Substitutions in a nanobody directed at a DinB family protein

The target was a DinB family protein from an Armatimonadota bacterium, possibly a single domain of it: MTLPLPACLYLVNSLDNTPAALTALLSPLPTNDPIWDTSPDPDRFPLREIVAHLADWEDVWRERLERTLIEDNPLIPRPDINQRAEKQGYADADPQESLAHFQERRVRLTTWLRSLPTDAWSRPARFDRMGDLTMDGLVALALAHDSYHVRQISEWLAAD

The starting nanobody, numbered sequentially rather than by an antibody scheme, was: QVQLVESGGGSAQPGGSLRLSCAVSGSIDRILYMGWFRQAPGKQRELVARIRIGDGYPNYADSVKGRFTISRDNGWNTVYLQSNSLKPEDSAVYYCNVIVYDEERGLRERYWGQGTQVTVSS

Computed backbone of the complex, before any changes:
Amino acid sequence: MTLPLPACLYLVNSLDNTPAALTALLSPLPTNDPIWDTSPDPDRFPLREIVAHLADWEDVWRERLERTLIEDNPLIPRPDINQRAEKQGYADADPQESLAHFQERRVRLTTWLRSLPTDAWSRPARFDRMGDLTMDGLVALALAHDSYHVRQISEWLAAD
Amino acid sequence: QVQLVESGGGSAQPGGSLRLSCAVSGSIDRILYMGWFRQAPGKQRELVARIRIGDGYPNYADSVKGRFTISRDNGWNTVYLQSNSLKPEDSAVYYCNVIVYDEERGLRERYWGQGTQVTVSS
């Protein structure tokens, strides 16, 4: 069952909160500081790569949502995060450029989502390893993804 | 202290081959990545190839795919770049790069070799 339109738009409004949260957490950090390479263990992304990942995933989320609008119940695969991190060069990313990319792409994403007709929100997709979802569920997953990484950034900063 | 010793650079004819190697030594908690970057005069340093140590997954720049192969020895302390079908555009200083995790400091550190020149005659 698809959420009513006001609830869908509430999800979209909530997506706009993530850039402000990242700014509050990260704007105090110096550009060339070792803190950007901080991680609690070797297999977890440091701050630099978390921010690069968020910026990169804007393109991934946009593609997923566009396919759901255009294709008939598409199977949306889960990218291998570590392989994508290598191809996109997260380890070499400038955090300030990543933050700017994320903010710009997020404004474009939420502007686009607000332009969608009501019946777009019920369009189905099969999301690998998460099952059958509609457009509203995919947007909710994008928000959950934001929340996970904001918490992760907070934890990395507190551990420093 | 981490030390990187590069070897195998030099001159080649177009279509030729060179094998670069980089031996990593010193006090190292955990190597995460080993690889090669290159820089031609007046250009920015660019990734050529990198291997993720945990699973051996390689990543190549588009300009070298199918021509260059990155590999490592069983000890994981030496990385190789087999550079085949060389072109004049491959001429650059090649730098070995490793990314290590410092367990005491809780952060990743990058180490660079001094560079080795590769020259492919035009």

Every structure and binding outcome here came from computation, not from experiment.

1. Let's begin with methionine in place of the binder's Tyr101, in CDR3. It was predicted to hurt binding relative to the baseline, the best design so far and at this point the starting sequence. The tyrosine had hydrogen-bonded to the backbone of target Ser39 and Asp41 while lying against Asp41 and Pro42. Methionine offers neither a hydroxyl nor a flat ring, and the mutant could not be placed reliably on the target. Tyrosine's combination of the two probably suited this loop, and it was retained.

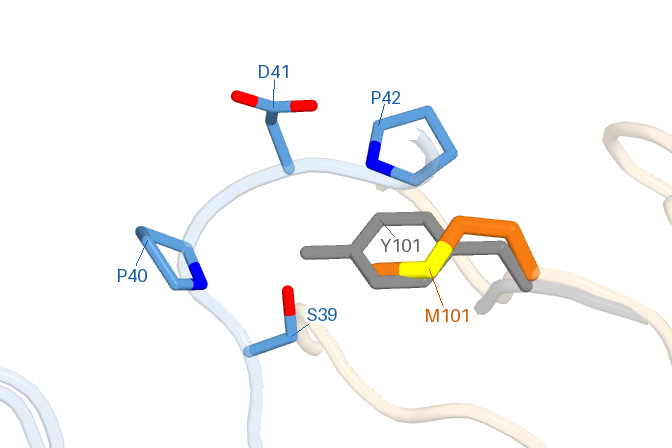
Methionine (orange) in place of Tyr101 (gray), overlaid on the earlier design's pose near target Ser39, Pro40, Asp41 and Pro42 (blue). The close-ups each come from a single predicted structure, whose polar contacts are dashed; only those that persist from model to model count as bonds in the text.

2. For the mutant with valine in place of Arg30, in CDR1, the predicted strength of binding shrank. The arginine had rested against target Pro42 and formed a salt bridge with Asp43. Valine is short and uncharged, so it could not have replaced that pairing, and the model found no dependable binding arrangement. The position seemed to need reach and positive charge, and Arg30 stayed.

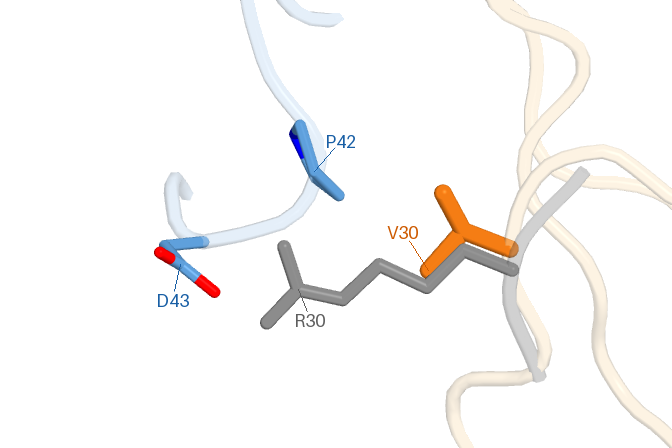
Valine in place of Arg30, with target Pro42 and Asp43.

3. According to the prediction, a mutant with tyrosine in place of Arg30, glutamine in place of Tyr57 and leucine in place of Tyr101 bound worse than the baseline. Its position on the target was uncertain. The substitutions removed the charge that paired with target Asp43, the CDR2 ring that leaned on Gln83, and the hydroxyl available to the backbone of Ser39 and Asp41. Any of these losses could have mattered, and their shares could not be separated. None of the three was kept.

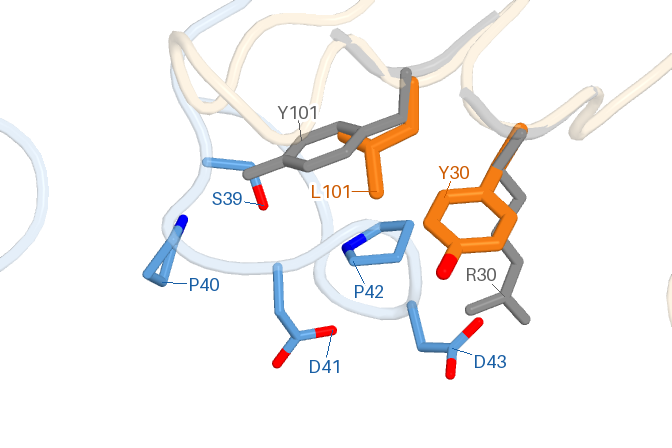
Leucine in place of Tyr101 and tyrosine in place of Arg30, overlaid on the earlier pose beside target residues Ser39 through Asp43.

4. With tryptophan in place of Arg30, asparagine in place of Tyr57 and histidine in place of Tyr101, the nanobody was predicted to bind more loosely. Again no trustworthy complex emerged. Tryptophan supplies a broad surface for a proline but no charge for target Asp43, and asparagine offers Gln83 much less surface than tyrosine did. Histidine is aromatic and can form hydrogen bonds, but it may have been too short to reach the target backbone. The blame could not be assigned to one substitution, and the baseline stood.

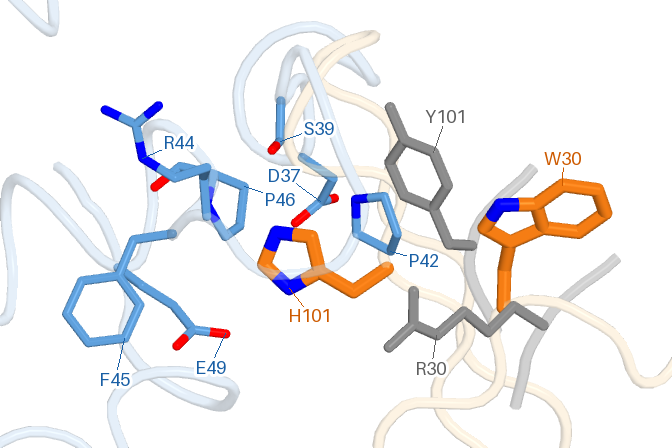
Histidine in place of Tyr101 and tryptophan in place of Arg30, overlaid on the earlier pose with target Asp37, Ser39, Pro42, Arg44, Phe45, Pro46 and Glu49.

5. The mutant with leucine in place of Arg52, in CDR2, was computed to bind less tightly than the baseline. The arginine had only grazed target Asn82 and Glu86, yet without it the model could not settle on a convincing complex. Such light contact hardly explained the result. A positive charge near Glu86 may have helped even without a close pairing, since electrostatic attraction acts over a distance. Arg52 was retained.

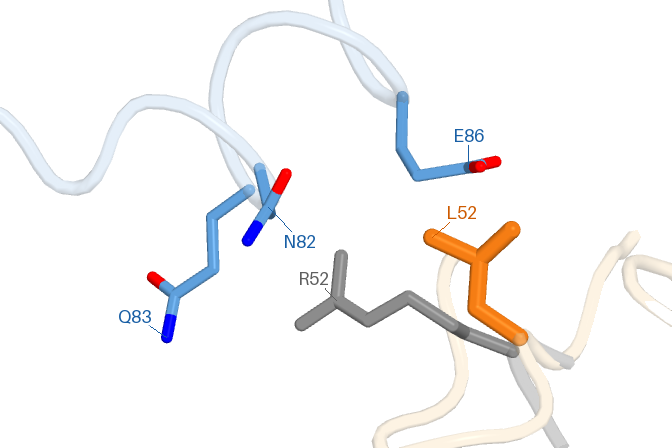
Leucine in place of Arg52, with target Asn82, Gln83 and Glu86.

6. With lysine in place of Gly106, in CDR3, the predicted affinity was much higher. The glycine had made a backbone-to-backbone hydrogen bond with target Ser39, and the lysine made the same bond with no new side-chain contact, so the contacts did not account for the gain. This stretch of the target is rich in aspartate and may have favored the added positive charge. Replacing a flexible glycine may also have steadied the loop. This mutant became the baseline.

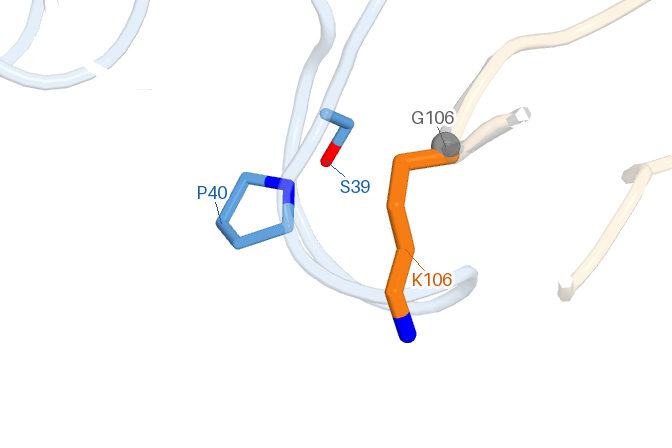
Lysine in place of Gly106, with target Ser39 and Pro40.

7. Consider next tyrosine in place of Glu103, also in CDR3. It was predicted to help binding. The glutamate had only brushed target Pro42, whereas the tyrosine settled against it, joining the binder's Arg30 and Tyr101 around that residue. Aromatic rings pair well with the ring of proline, which probably contributed to the gain. Removing a negative charge near target Asp41 and Asp43 may have helped too. Tyr103 was carried forward alongside Lys106.

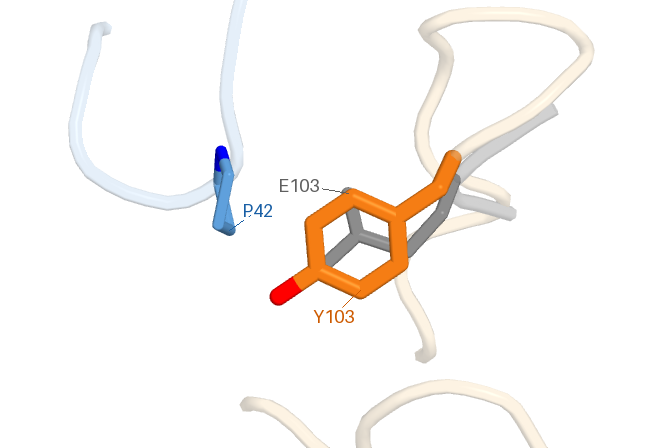
Tyrosine in place of Glu103, with target Pro42.

8. For the mutant with isoleucine in place of Leu107, in CDR3, the predicted strength of binding stayed about the same. The leucine had made glancing contact with target Pro34, Asp37, Thr38 and Ser39, and the isoleucine sat more firmly against Asp37. The two side chains are alike in size and hydrophobicity, and a little more nonpolar contact with an aspartate was apparently worth little. The baseline kept its leucine.

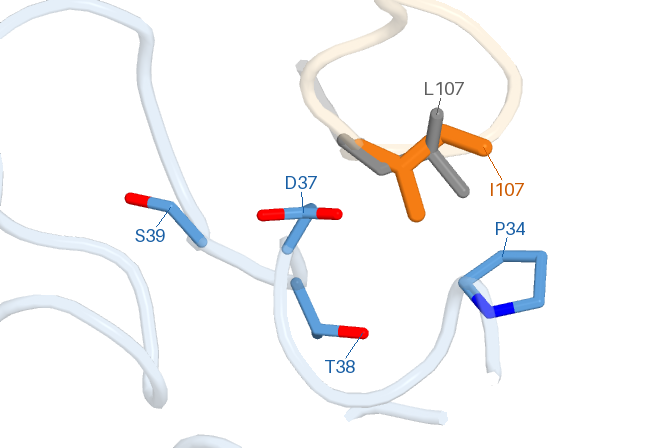
Isoleucine in place of Leu107, with target Pro34, Asp37, Thr38 and Ser39.

9. According to the prediction, the mutant with histidine in place of Arg52 bound worse than the baseline. The arginine had lightly touched target Asn82, Gln83 and Glu86, while the histidine held no consistent contact. Histidine is shorter and mostly uncharged at neutral pH. Taken with the earlier leucine, this suggested that polarity alone was not enough and that the position needed arginine's length, its charge or both. Arg52 stayed.

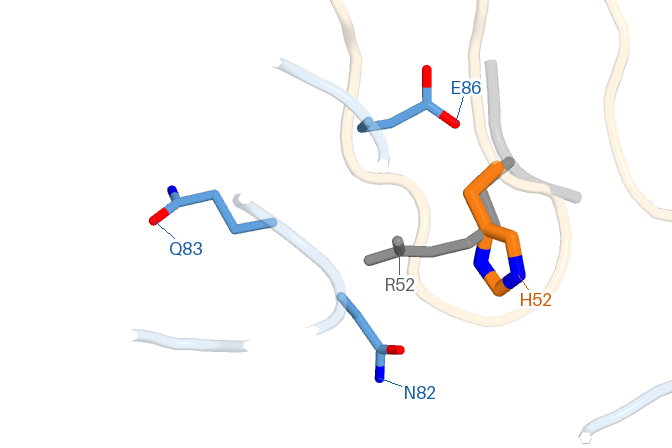
Histidine in place of Arg52, with target Asn82, Gln83 and Glu86.

10. With tyrosine in place of Arg108, in CDR3, the nanobody was expected to bind far more loosely. This arginine had been richly connected. Its backbone hydrogen-bonded to that of target Asp37, and its side chain bonded to the backbone of Pro42 and Arg44, lay along Pro46 and formed a salt bridge with Glu49. A guanidinium group can donate several hydrogen bonds while balancing an acid, which a tyrosine cannot do. The mutant had no well-defined placement, probably because it had lost an anchor, and it was dropped.

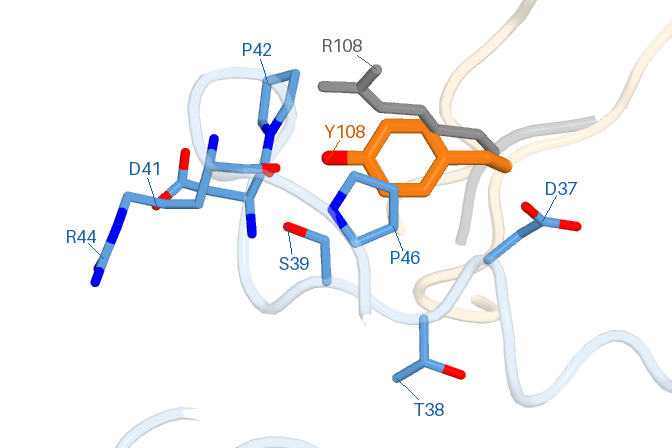
Tyrosine in place of Arg108, overlaid on the earlier pose with target Asp37, Thr38, Ser39, Asp41, Pro42, Arg44 and Pro46.

11. The mutant with leucine in place of Ile99, in CDR3, was computed to bind less tightly than the baseline. The isoleucine had just reached target Ala91, and the leucine made no lasting contact. Elsewhere, the binder's Arg50 gained a salt bridge with target Glu86, but its Arg108 lost the hydrogen bond to the backbone of target Arg44. Moving the branch point of the side chain may have shifted CDR3 enough to disturb that anchor. Ile99 was retained.

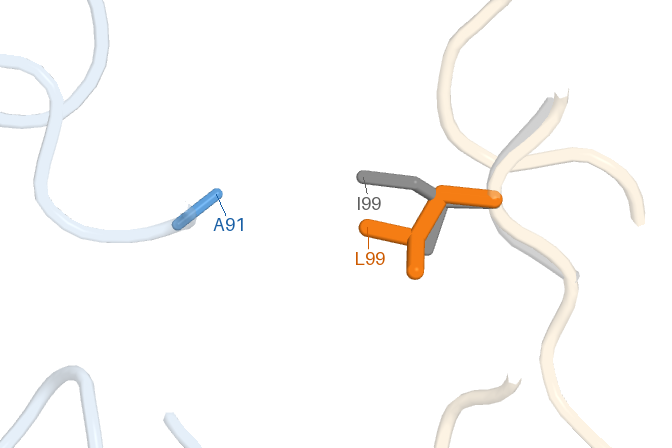
Leucine in place of Ile99, with target Ala91.

12. With methionine in place of Arg105, in CDR3, the predicted affinity was much lower. Neither residue made a persistent contact with the target, so the contacts gave no explanation. The loss of positive charge near an acidic surface was one possibility, consistent with the gain from lysine at the neighboring position, and a change in the loop's preferred shape was another. The baseline kept Arg105.

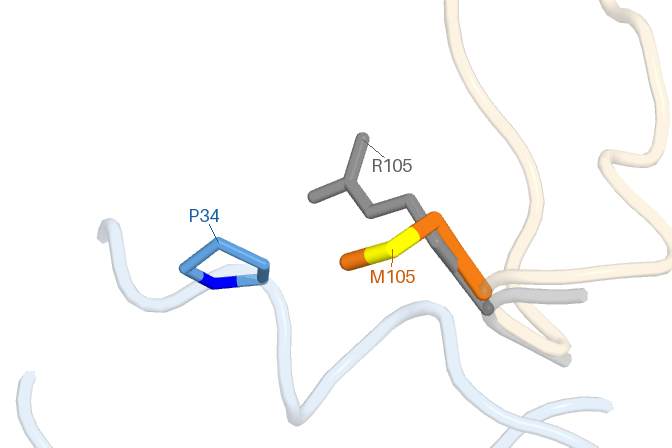
Methionine in place of Arg105, with target Pro34.

13. Now take arginine in place of Tyr33, leucine in place of Pro58 and glycine in place of Val100, one in each CDR. Together they were predicted to help binding. The tyrosine had rested against target Glu86 and hydrogen-bonded to it; the arginine kept the close contact and formed a salt bridge. The binder's Arg52 also came to lie against Glu86. Positions 58 and 100 had no sustained target contact before or after, although exchanging a proline and introducing a glycine can both alter a loop. The charge pairing was a plausible source of the gain, but no mutant tested it alone. All three substitutions entered the baseline.

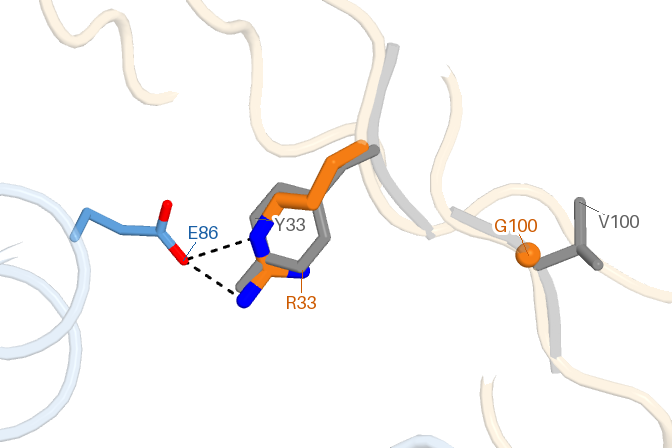
Arginine in place of Tyr33 and glycine in place of Val100, with target Glu86.

14. For the mutant with methionine in place of Leu32, leucine in place of Tyr101 and glycine in place of Tyr103, the predicted strength of binding shrank sharply. In CDR1, the methionine skimmed target Pro42 much as the leucine had. Leu101 still met Pro42, but lost the tyrosine's contact with Asp41 and its hydrogen bonds to the backbone of Ser39, Pro40 and Asp41. Gly103 no longer engaged the target, and the binder's Arg30 also lost its contact with Pro42. There were gains, as the binder's Arg50 paired with target Glu86 and its Leu107 pressed against Pro34 and Asp37. They apparently could not offset the weakened grip around Pro42, though no single substitution could be held responsible. The baseline stood.

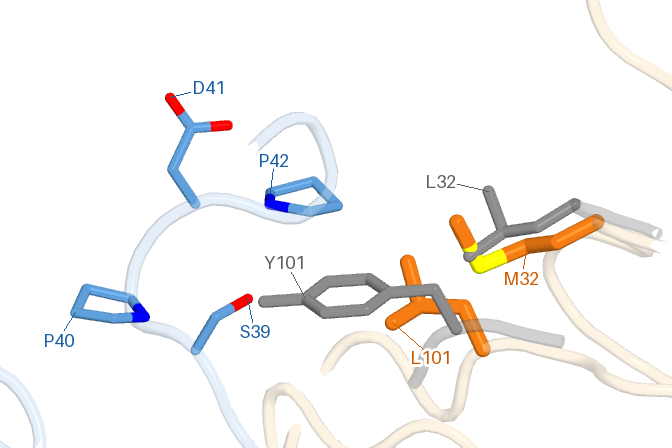
Leucine in place of Tyr101 and methionine in place of Leu32, with target Ser39, Pro40, Asp41 and Pro42.

15. According to the prediction, the mutant with serine in place of Tyr103 bound far worse than the baseline. Serine keeps a hydroxyl but lacks the ring that had covered target Pro42, and the modelled complex became unreliable. Since serine is also uncharged, the earlier gain at this position probably came from more than removing the glutamate's charge. The ring itself seemed to matter, and Tyr103 stayed.

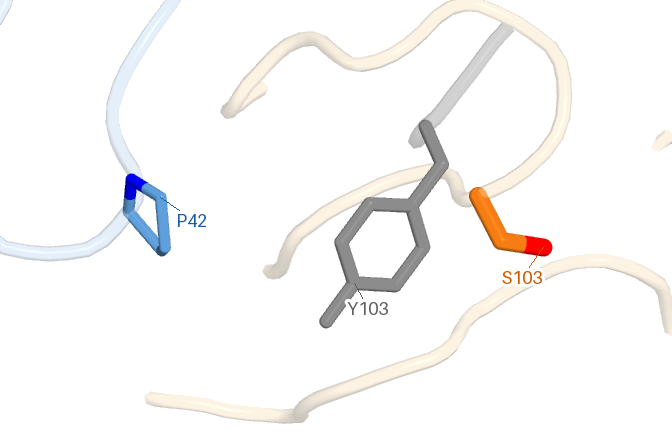
Serine in place of Tyr103, with target Pro42.

16. With isoleucine in place of Arg110, in CDR3, the nanobody was predicted to bind more loosely. The arginine had formed a salt bridge with target Asp92 and a hydrogen bond to the backbone of Ala91, while sitting close to the like-charged Arg48. Isoleucine removed that potential repulsion but made no stable target contact. The two favorable interactions appeared to outweigh the nearby positive charge, and Arg110 was retained.

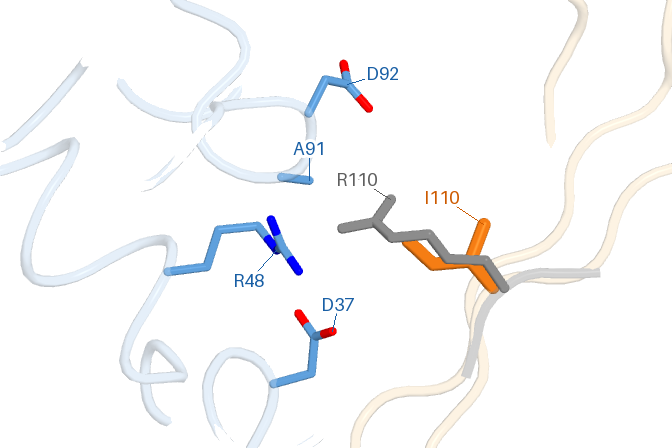
Isoleucine in place of Arg110, with target Asp37, Arg48, Ala91 and Asp92.

The best design overall was mutant 13, which carried Arg33, Leu58, Gly100, Tyr103 and Lys106. It had a confidently modelled interface and was predicted to bind far better than the starting nanobody.

Its sequence was: QVQLVESGGGSAQPGGSLRLSCAVSGSIDRILRMGWFRQAPGKQRELVARIRIGDGYLNYADSVKGRFTISRDNGWNTVYLQSNSLKPEDSAVYYCNVIGYDYERKLRERYWGQGTQVTVSS

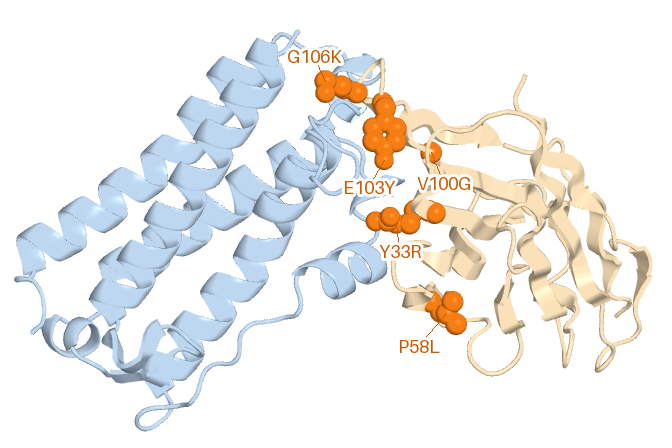
The whole final complex, with the target in pale blue, the binder in pale orange and the side chains that differ from the start as orange spheres.

The predictions favored a binder that met the target's acids with arginines and its loop around Pro42 with tyrosines. On that loop, the binder's Arg108 bonded to the backbone and reached Glu49 on the adjoining helix, while its Arg30 paired with Asp43. Tyr101 supplied both a ring and hydrogen bonds to the backbone from Ser39 to Asp41, and Tyr103 added a second ring against Pro42. Arginine at 105 and lysine at 106 were also favored, possibly for their charge, although neither side chain had a steady partner.

On the helical part of the site, the final model placed the binder's Arg33 and Arg52 in salt bridges with target Glu86, and its Arg50 and Arg110 in salt bridges with Asp92. The binder's Tyr57 lay against Gln83 and Glu86, Asn59 bonded to the Glu86 backbone, and framework Phe37 contacted Asp92, though none of these three was tested alone.

The predictions argued against uncharged replacements for the binder's arginines at 30, 52, 105, 108 and 110, against giving up either tyrosine at 101 or 103, and against even the conservative exchange of Ile99 for leucine. They also cautioned against treating a residue as expendable because it made little or no direct contact with the target.